# Mutating a helical minibinder against a bacterial cytoplasmic protein

The surface covered by the binder spans one face of a helix and the neighbouring strands of the target, a bacterial cytoplasmic protein. It combines a hydrophobic patch with a border of charged side chains. The binder, an 82-residue helical miniprotein, meets it with its second, third and fourth helices. All structures and effects on binding described here are computed predictions, and none has been measured.

Target sequence: MKEQFTTTVSVSGKGDSKEKAFADALNKVQGSVMKSSPHILLRIEPQDVKVVSAQVTARKEAFLFFFLRRERRTFSVTLDVTVSVTAINLDKVEFATQ

Starting binder sequence: GEKEELKRMFRSVYEEFIRAAKSGDREKRKELGEILYNYSLELIKKEDYELAAYFFFFAKAVAEGDEEAAERYAERIEKLLQ

Folding the sequences together gives this model.
């Protein structure tokens, strides 16, 4: 039987830009929902996205040559994503007992 | 404005997706998915996170050829662009 329910999952992502860190986090939403659901997932529709935290970490890299020094930045975000889930509930299937 | 331009781009991409689905053009579906994914990144830059998330999942559905999911995401996106 198809069922629809709403849940909020917390996902984190990293990248070399804000938008890539955000997209990395969004890419994990489906897996996070699957871990928390004993159903067969058919569809996940985002309804709300809240940025819980956003951080940047900078690291300096030294070169052998004096002419260029690089700063490497890693962006990290944690999102609370509220999704509408459409799934099949296998618990409603009766199995005959012998 | 910017909103009307977004609406035109969105509708154009969805129409091309429908044509690609009918013809079984898998490479075109992936190309359209990349266009939508890149636009989701632009929306993140503008801090329009809810719309960006919808475009992200729409892009994935389009690239994978999931017509049912793509239609529902498109319907929601149209409401958000009203």
């Amino acid at each position: 039987m198809k069922e629809q329910f709403t849940t909020t999952v917390s996902v984190s992502g990293k990248g070399d830009s804000k938008e890539k860190a955000f997209a990395d986090a969004l890419n994990k939403v489906q897996g996070s929902v699957m871990k928390s659901s004993p159903h067969i997932l058919l569809r996940i529709e985002p309804q709300d996205v809240k940025v819980v935290s956003a951080q940047v970490t900078a690291r300096k890299e030294a070169f052998l040559f004096f002419f260029l020094r690089r700063e490497r930045r890693t962006f990290s975000v944690t999102l609370d994503v509220t999704v509408s889930v459409t799934a099949i509930n296998l618990d409603k299937v009766e199995f005959a007992t012998q | 404005g910017e909103k009307e331009e977004l609406k035109r781009m969105f509708r154009s991409v969805y129409e091309e997706f429908i044509r690609a689905a009918k013809s079984g053009d898998r490479e075109k579906r992936k190309e359209l998915g990349e266009i939508l994914y890149n636009y989701s990144l632009e929306l993140i830059k503008k801090e329009d996170y809810e719309l960006a998330a919808y475009f992200f999942f729409f892009a994935k559905a389009v690239a994978e050829g999931d017509e049912e999911a793509a239609e529902r995401y498109a319907e929601r996106i149209e409401k958000l662009l009203q």

Mutations always refer to the binder. Each variant is built on the best design so far, initially the starting sequence, and is compared with it.

## 1. L41D

L41, in the binder's second helix, packs against E19 of the target's helix. Replacing it with aspartate is predicted to diminish binding. The variant has no reliable placement on the target, plausibly because a nonpolar contact gives way to a negative charge beside a glutamate. Leucine stays.

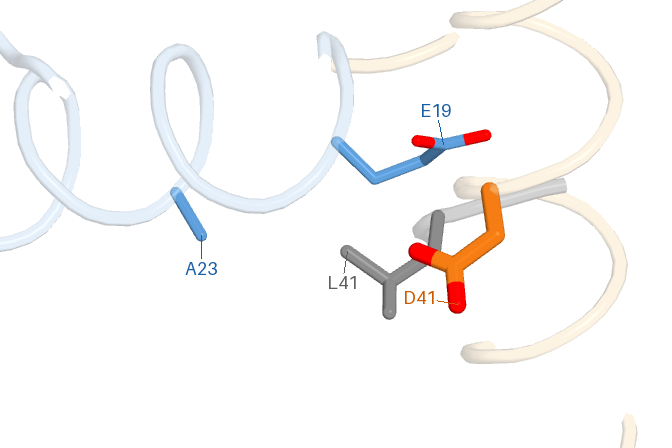
L41D beside target E19 and A23, with the old side chain in gray, the new one in orange and target residues in blue. Dashes in these pictures mark polar contacts in a single prediction; a bond that most other predictions lack is treated as absent in the text.

## 2. K45Q

One turn along the same helix, K45 also rests against target E19. With glutamine here, predicted affinity is lower, and the binder's position becomes uncertain. Losing a positive charge near E19 may contribute, although the starting model shows only packing between the two residues. The mutation is dropped.

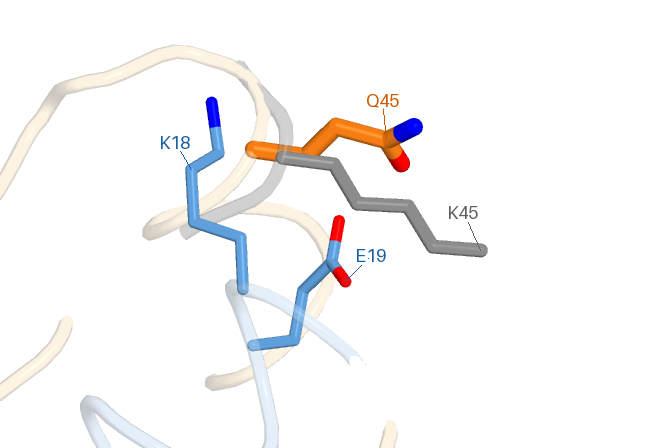
K45Q with target K18 and E19.

## 3. F57I

F57, in the third helix, lies on the target's V29 and P46. On mutation to isoleucine, the modelled interface deteriorates sharply. No dependable complex emerges. Isoleucine is hydrophobic too, but its shorter, branched side chain probably cannot cover the same surface as the ring, which is retained.

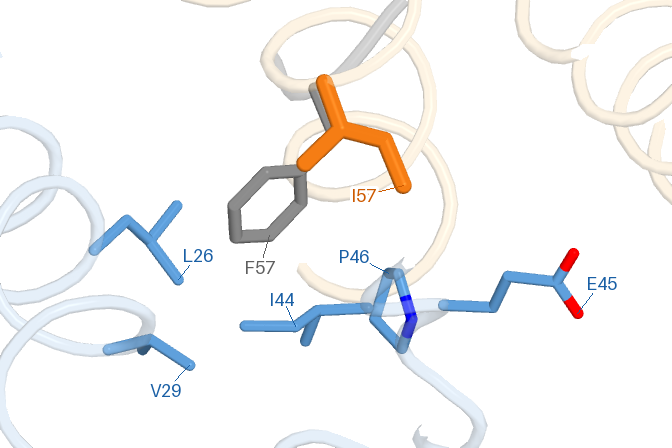
F57I among target L26, V29, I44, E45 and P46.

## 4. I44M

The binder's I44, in the second helix, touches target E19 and F22. Methionine in its place is predicted to be damaging and is not kept. The docking is too uncertain to assign new contacts, but a flexible chain may fit this site less snugly than compact isoleucine.

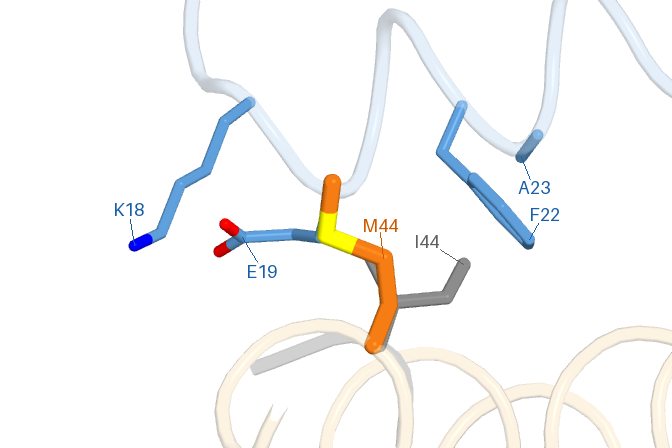
I44M near target K18, E19, F22 and A23.

## 5. Y54S

Y54, in the third helix, packs on target P46 and hydrogen-bonds to its backbone. Shortening it to serine is predicted to be tolerated, with little change in binding. Serine only grazes P46, which suggests that the tyrosine's contacts add little. With no gain, the starting design remains the best so far.

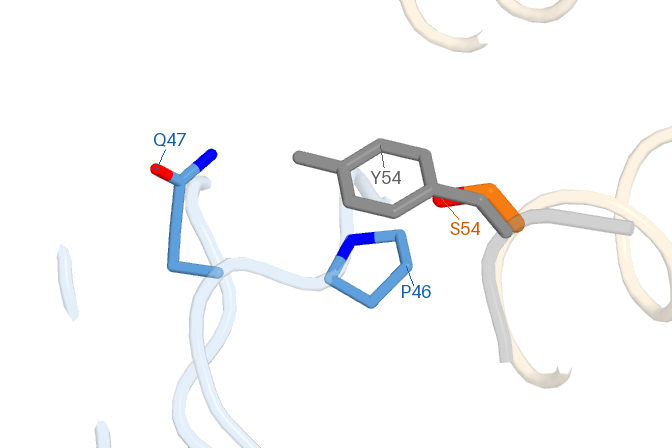
Y54S beside target P46 and Q47.

## 6. Y73L

From the fourth helix, Y73 makes a hydrogen bond to the backbone of I44 in a target strand. When it becomes leucine, predicted affinity decreases. The binder no longer settles convincingly on the target, perhaps because a leucine side chain cannot supply that bond. Tyrosine is retained.

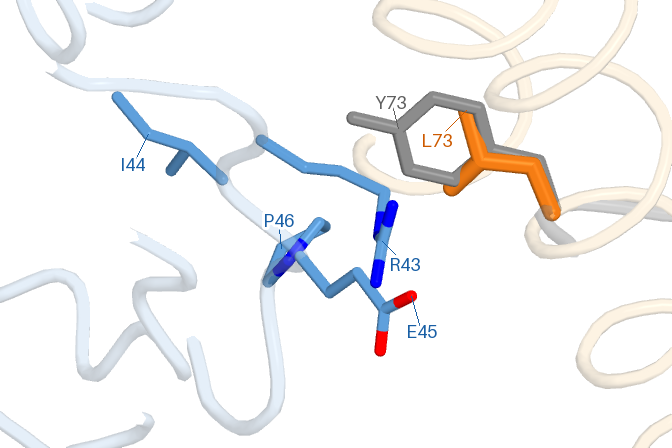
Y73L, overlaid on the earlier design's pose, with target R43, I44, E45 and P46.

## 7. L41H, I44Y and R72N

In the binder's second helix, L41 touches target E19, and I44 touches both E19 and F22. In the fourth, R72 packs against the like-charged target R43. Changing them to histidine, tyrosine and asparagine is predicted to diminish binding greatly. No trustworthy arrangement is found, and all three are discarded. Rings may crowd the target's helix, but blame cannot be assigned to any single mutation.

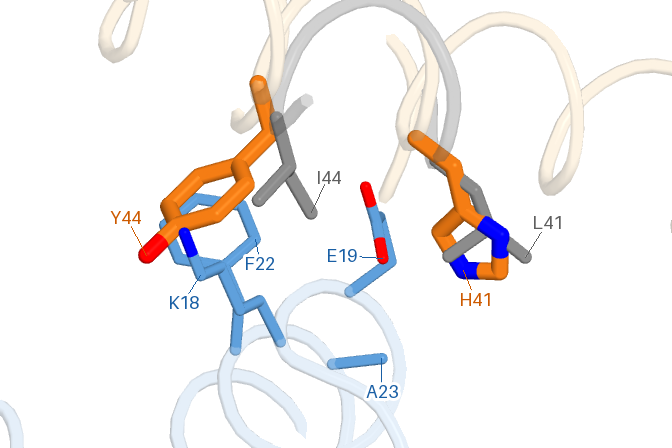
I44Y and L41H with target K18, E19, F22 and A23.

## 8. K45D

The binder's K45, which lies against target E19, now becomes aspartate. Predicted affinity is far lower, a larger loss than with glutamine. The binding mode is unresolved, but repulsion from E19 is a reasonable inference, as it was for L41D. The mutation is not carried forward.

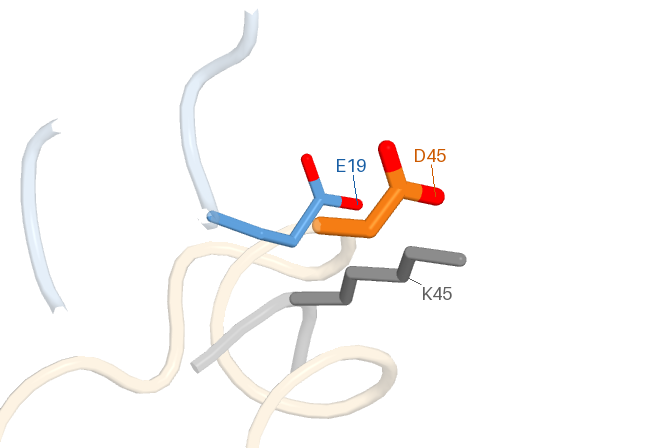
K45D next to target E19.

## 9. I44L, A53Q and E68D

The binder's I44 contacts target E19 and F22, while A53, in the third helix, sits against target L26 and P46. E68, in the fourth helix, has no persistent contact. With leucine, glutamine and aspartate at these positions, the modelled interface deteriorates severely. The model cannot place this variant with confidence, and it is set aside. Glutamine may be too large and polar for the alanine's niche, though its effect is not isolated.

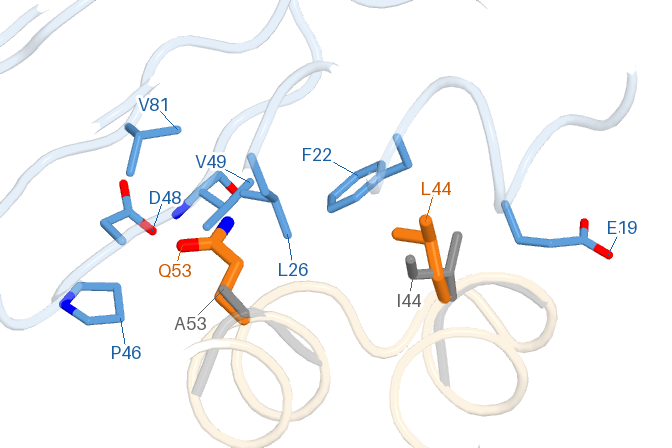
A53Q and I44L, overlaid on the earlier design's pose, with target residues including E19, F22, L26 and P46.

## 10. Y49E

Y49, early in the third helix, packs on target F22, V49 and V51, bridging helix and strand. Glutamate here is predicted to be highly damaging. A well-defined complex is lost, probably because a charged group is a poor substitute for a ring on this hydrophobic patch. Tyrosine stays.

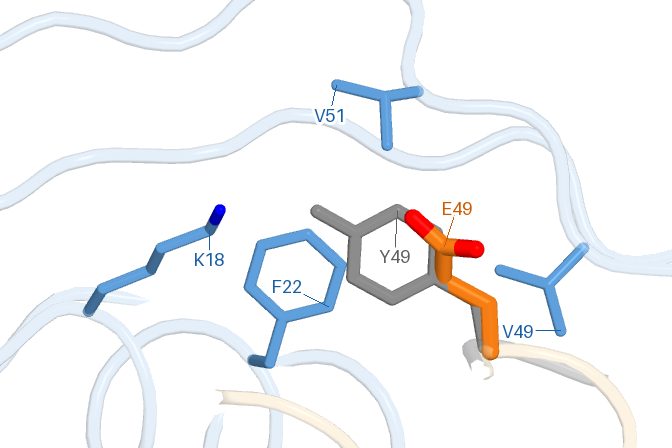
Y49E among target K18, F22, V49 and V51.

## 11. R72V

The binder's R72 lies against target R43, bringing like charges together. Mutation to valine, this time with no other change, is predicted to boost binding greatly. V72 still packs on R43, while the binder's Y54 gains a hydrogen bond to target E45 and Y73 gains packing on target I44. Relief of repulsion with packing preserved is the likely reason. The asparagine in variant 7 also removed the charge, but its companion mutations may have masked any benefit. This variant becomes the best design so far.

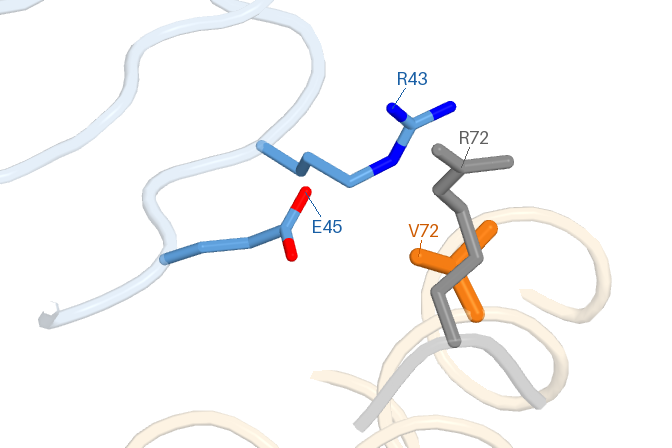
R72V beside target R43 and E45.

## 12. Y54R

The binder's Y54 now packs on target E45 and P46 and hydrogen-bonds to E45. With arginine in its place, predicted affinity increases. R54 forms a salt bridge with E45, packs on P46 and hydrogen-bonds to the P46 backbone. Elsewhere, the binder's E50 meets target Q47, E68 forms a salt bridge with target R43, and Y73 packs on R43. A positive charge near E45 plausibly offers something that neither tyrosine nor serine could. Y54R is carried forward.

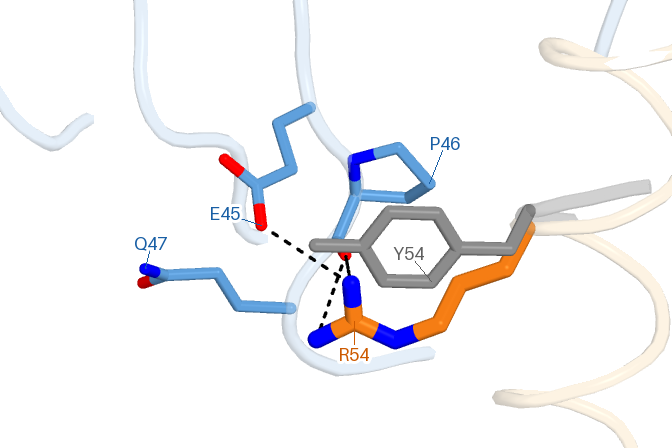
Y54R with target E45, P46 and Q47.

## 13. K45A, E50L and L80H

At this stage the binder's K45 both packs on target E19 and forms a salt bridge with it. E50, in the third helix, touches target Q47 close to the like-charged D48, and L80, in the fourth, makes no lasting contact. Changing them to alanine, leucine and histidine is predicted to be advantageous, and all three are kept.

A45 still packs on E19, L50 packs on target P46 and Q47, and H80 has no steady partner. The binder's K60 gains a hydrogen bond to target Q30. Trading repulsion near D48 for nonpolar packing could explain the gain, but no variant tests E50L alone. The lysine at 45 is evidently dispensable in this setting, so charge loss may not be the whole explanation for K45Q.

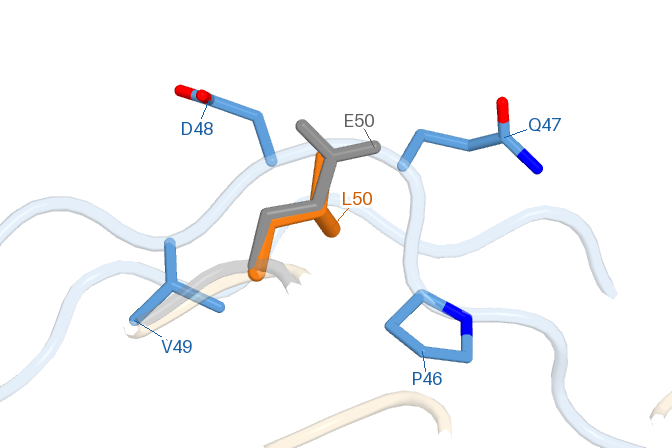
E50L beside target P46, Q47, D48 and V49.

## 14. K30R

The binder's K30, in the second helix, has no stable contact with the target. Arginine leaves predicted affinity essentially unchanged. It keeps the charge and likewise finds no partner, so lysine is retained.

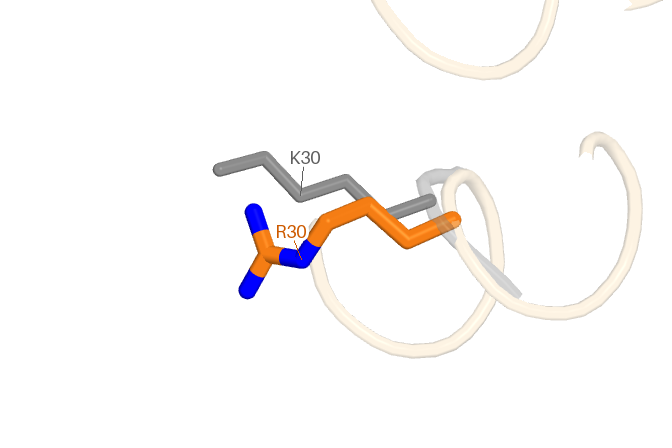
K30R, with no target residue near enough to be drawn.

## 15. G1S, S23R and A59S

G1 at the binder's N terminus, S23 in its first helix and A59 in its third all lack steady target contacts. Mutating them to serine, arginine and serine is predicted to be tolerated, without benefit. None of the new side chains engages the target. The hydrogen bond from binder K60 to target Q30 disappears, suggesting that it matters little. The mutations are not adopted.

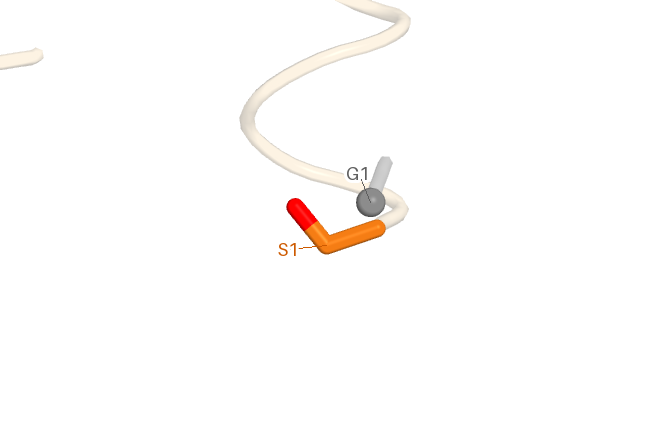
G1S, with no target residue within drawing range.

## 16. E27K

E27, in the binder's second helix, makes no regular contact with the target. After its charge is reversed with lysine, the modelled interface is about as good as before. K27 makes none either, which probably explains the indifference. Glutamate stays.

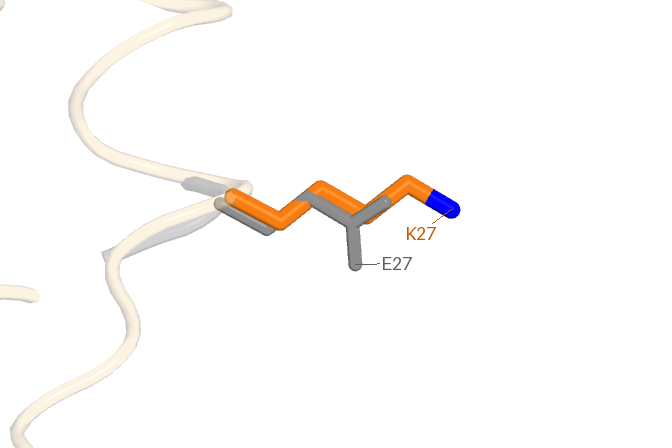
E27K, with no target residue close enough to appear.

## 17. Y73Q

The binder's Y73 now packs along target R43, I44 and E45 and still hydrogen-bonds to the I44 backbone. With glutamine, predicted affinity is about the same. Q73 keeps that bond but loses the packing, and the bond from binder K60 to target Q30 is again absent. The contrast with leucine suggests that hydrogen bonding matters more here than the ring, although leucine was tested in an earlier design. Y73 remains.

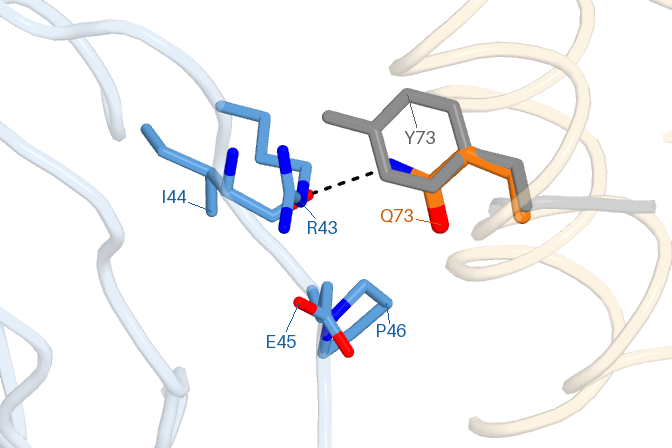
Y73Q along target R43, I44, E45 and P46.

## 18. I44F, R54K and F57L

The binder's I44 packs on target E19 and F22, and F57 on target V29, I44 and P46. R54 by now only brushes target P46 and Q47. Substituting phenylalanine at 44, lysine at 54 and leucine at 57 is predicted to diminish binding greatly.

The binder adopts a different pose. F44 lies on target L26, V29, P46, V49 and V81, much of it formerly covered by the third helix, while K54 moves to target E19 and L57 to target K18 and E19. Reshaping the hydrophobic face probably undermines the original fit, although the individual effects cannot be separated. None of the mutations is kept.

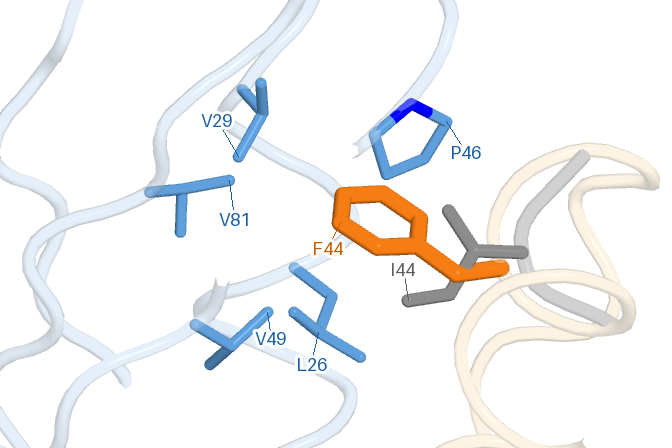
I44F, with the old binder overlaid on the new pose, among target L26, V29, P46, V49 and V81.

## The final design and what the target asks of a binder

The best design overall is variant 13, which carries K45A, E50L, Y54R, R72V and L80H. Its interface is modelled with confidence, and its predicted affinity is far higher than that of the starting design.

Final binder sequence: GEKEELKRMFRSVYEEFIRAAKSGDREKRKELGEILYNYSLELIAKEDYLLAARFFFFAKAVAEGDEEAAEVYAERIEKHLQ

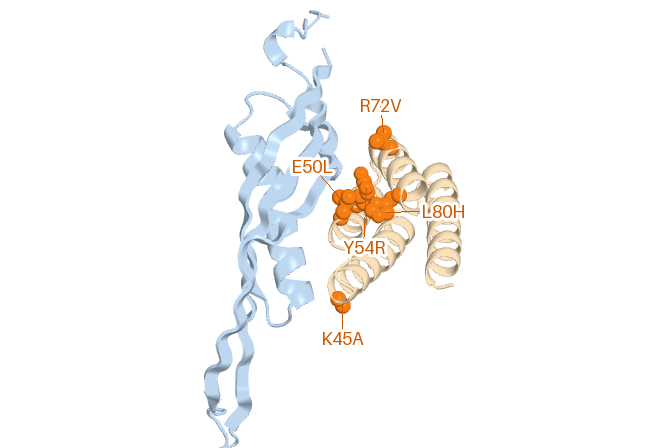
The final complex, with the target in pale blue, the binder in pale orange and side chains that differ from the start as orange spheres.

The predictions favor a hydrophobic centre of well-matched shape. The binder's Y49 covers target F22, V49 and V51, and F57 covers target V29, I44 and P46; both appear to need their rings. Binder L41 and I44 are best left as they are against the target's helix, since every variant altering either lost predicted affinity. Small A53 and aromatic F56 complete the packing on target L26, though neither was tested alone.

Along the target's strand, the predictions favor a small nonpolar residue at binder position 72 beside target R43, and a hydrogen-bonding side chain at 73 for the backbone of target I44. Leucine at 50 suits target P46 and Q47, with the caveat that it arrived with other mutations. Arginine at 54 is also favored, although in the final model it is the binder's R76 that pairs with target E45. Salt bridges from binder E47 to target K18 and from binder E68 to target R43 round out the rim.

The predictions argue against acidic residues facing target E19 or the hydrophobic patch, a positive charge pressed against target R43, and possibly a negative one near target D48. Mutations confined to positions without target contacts bring no predicted gain.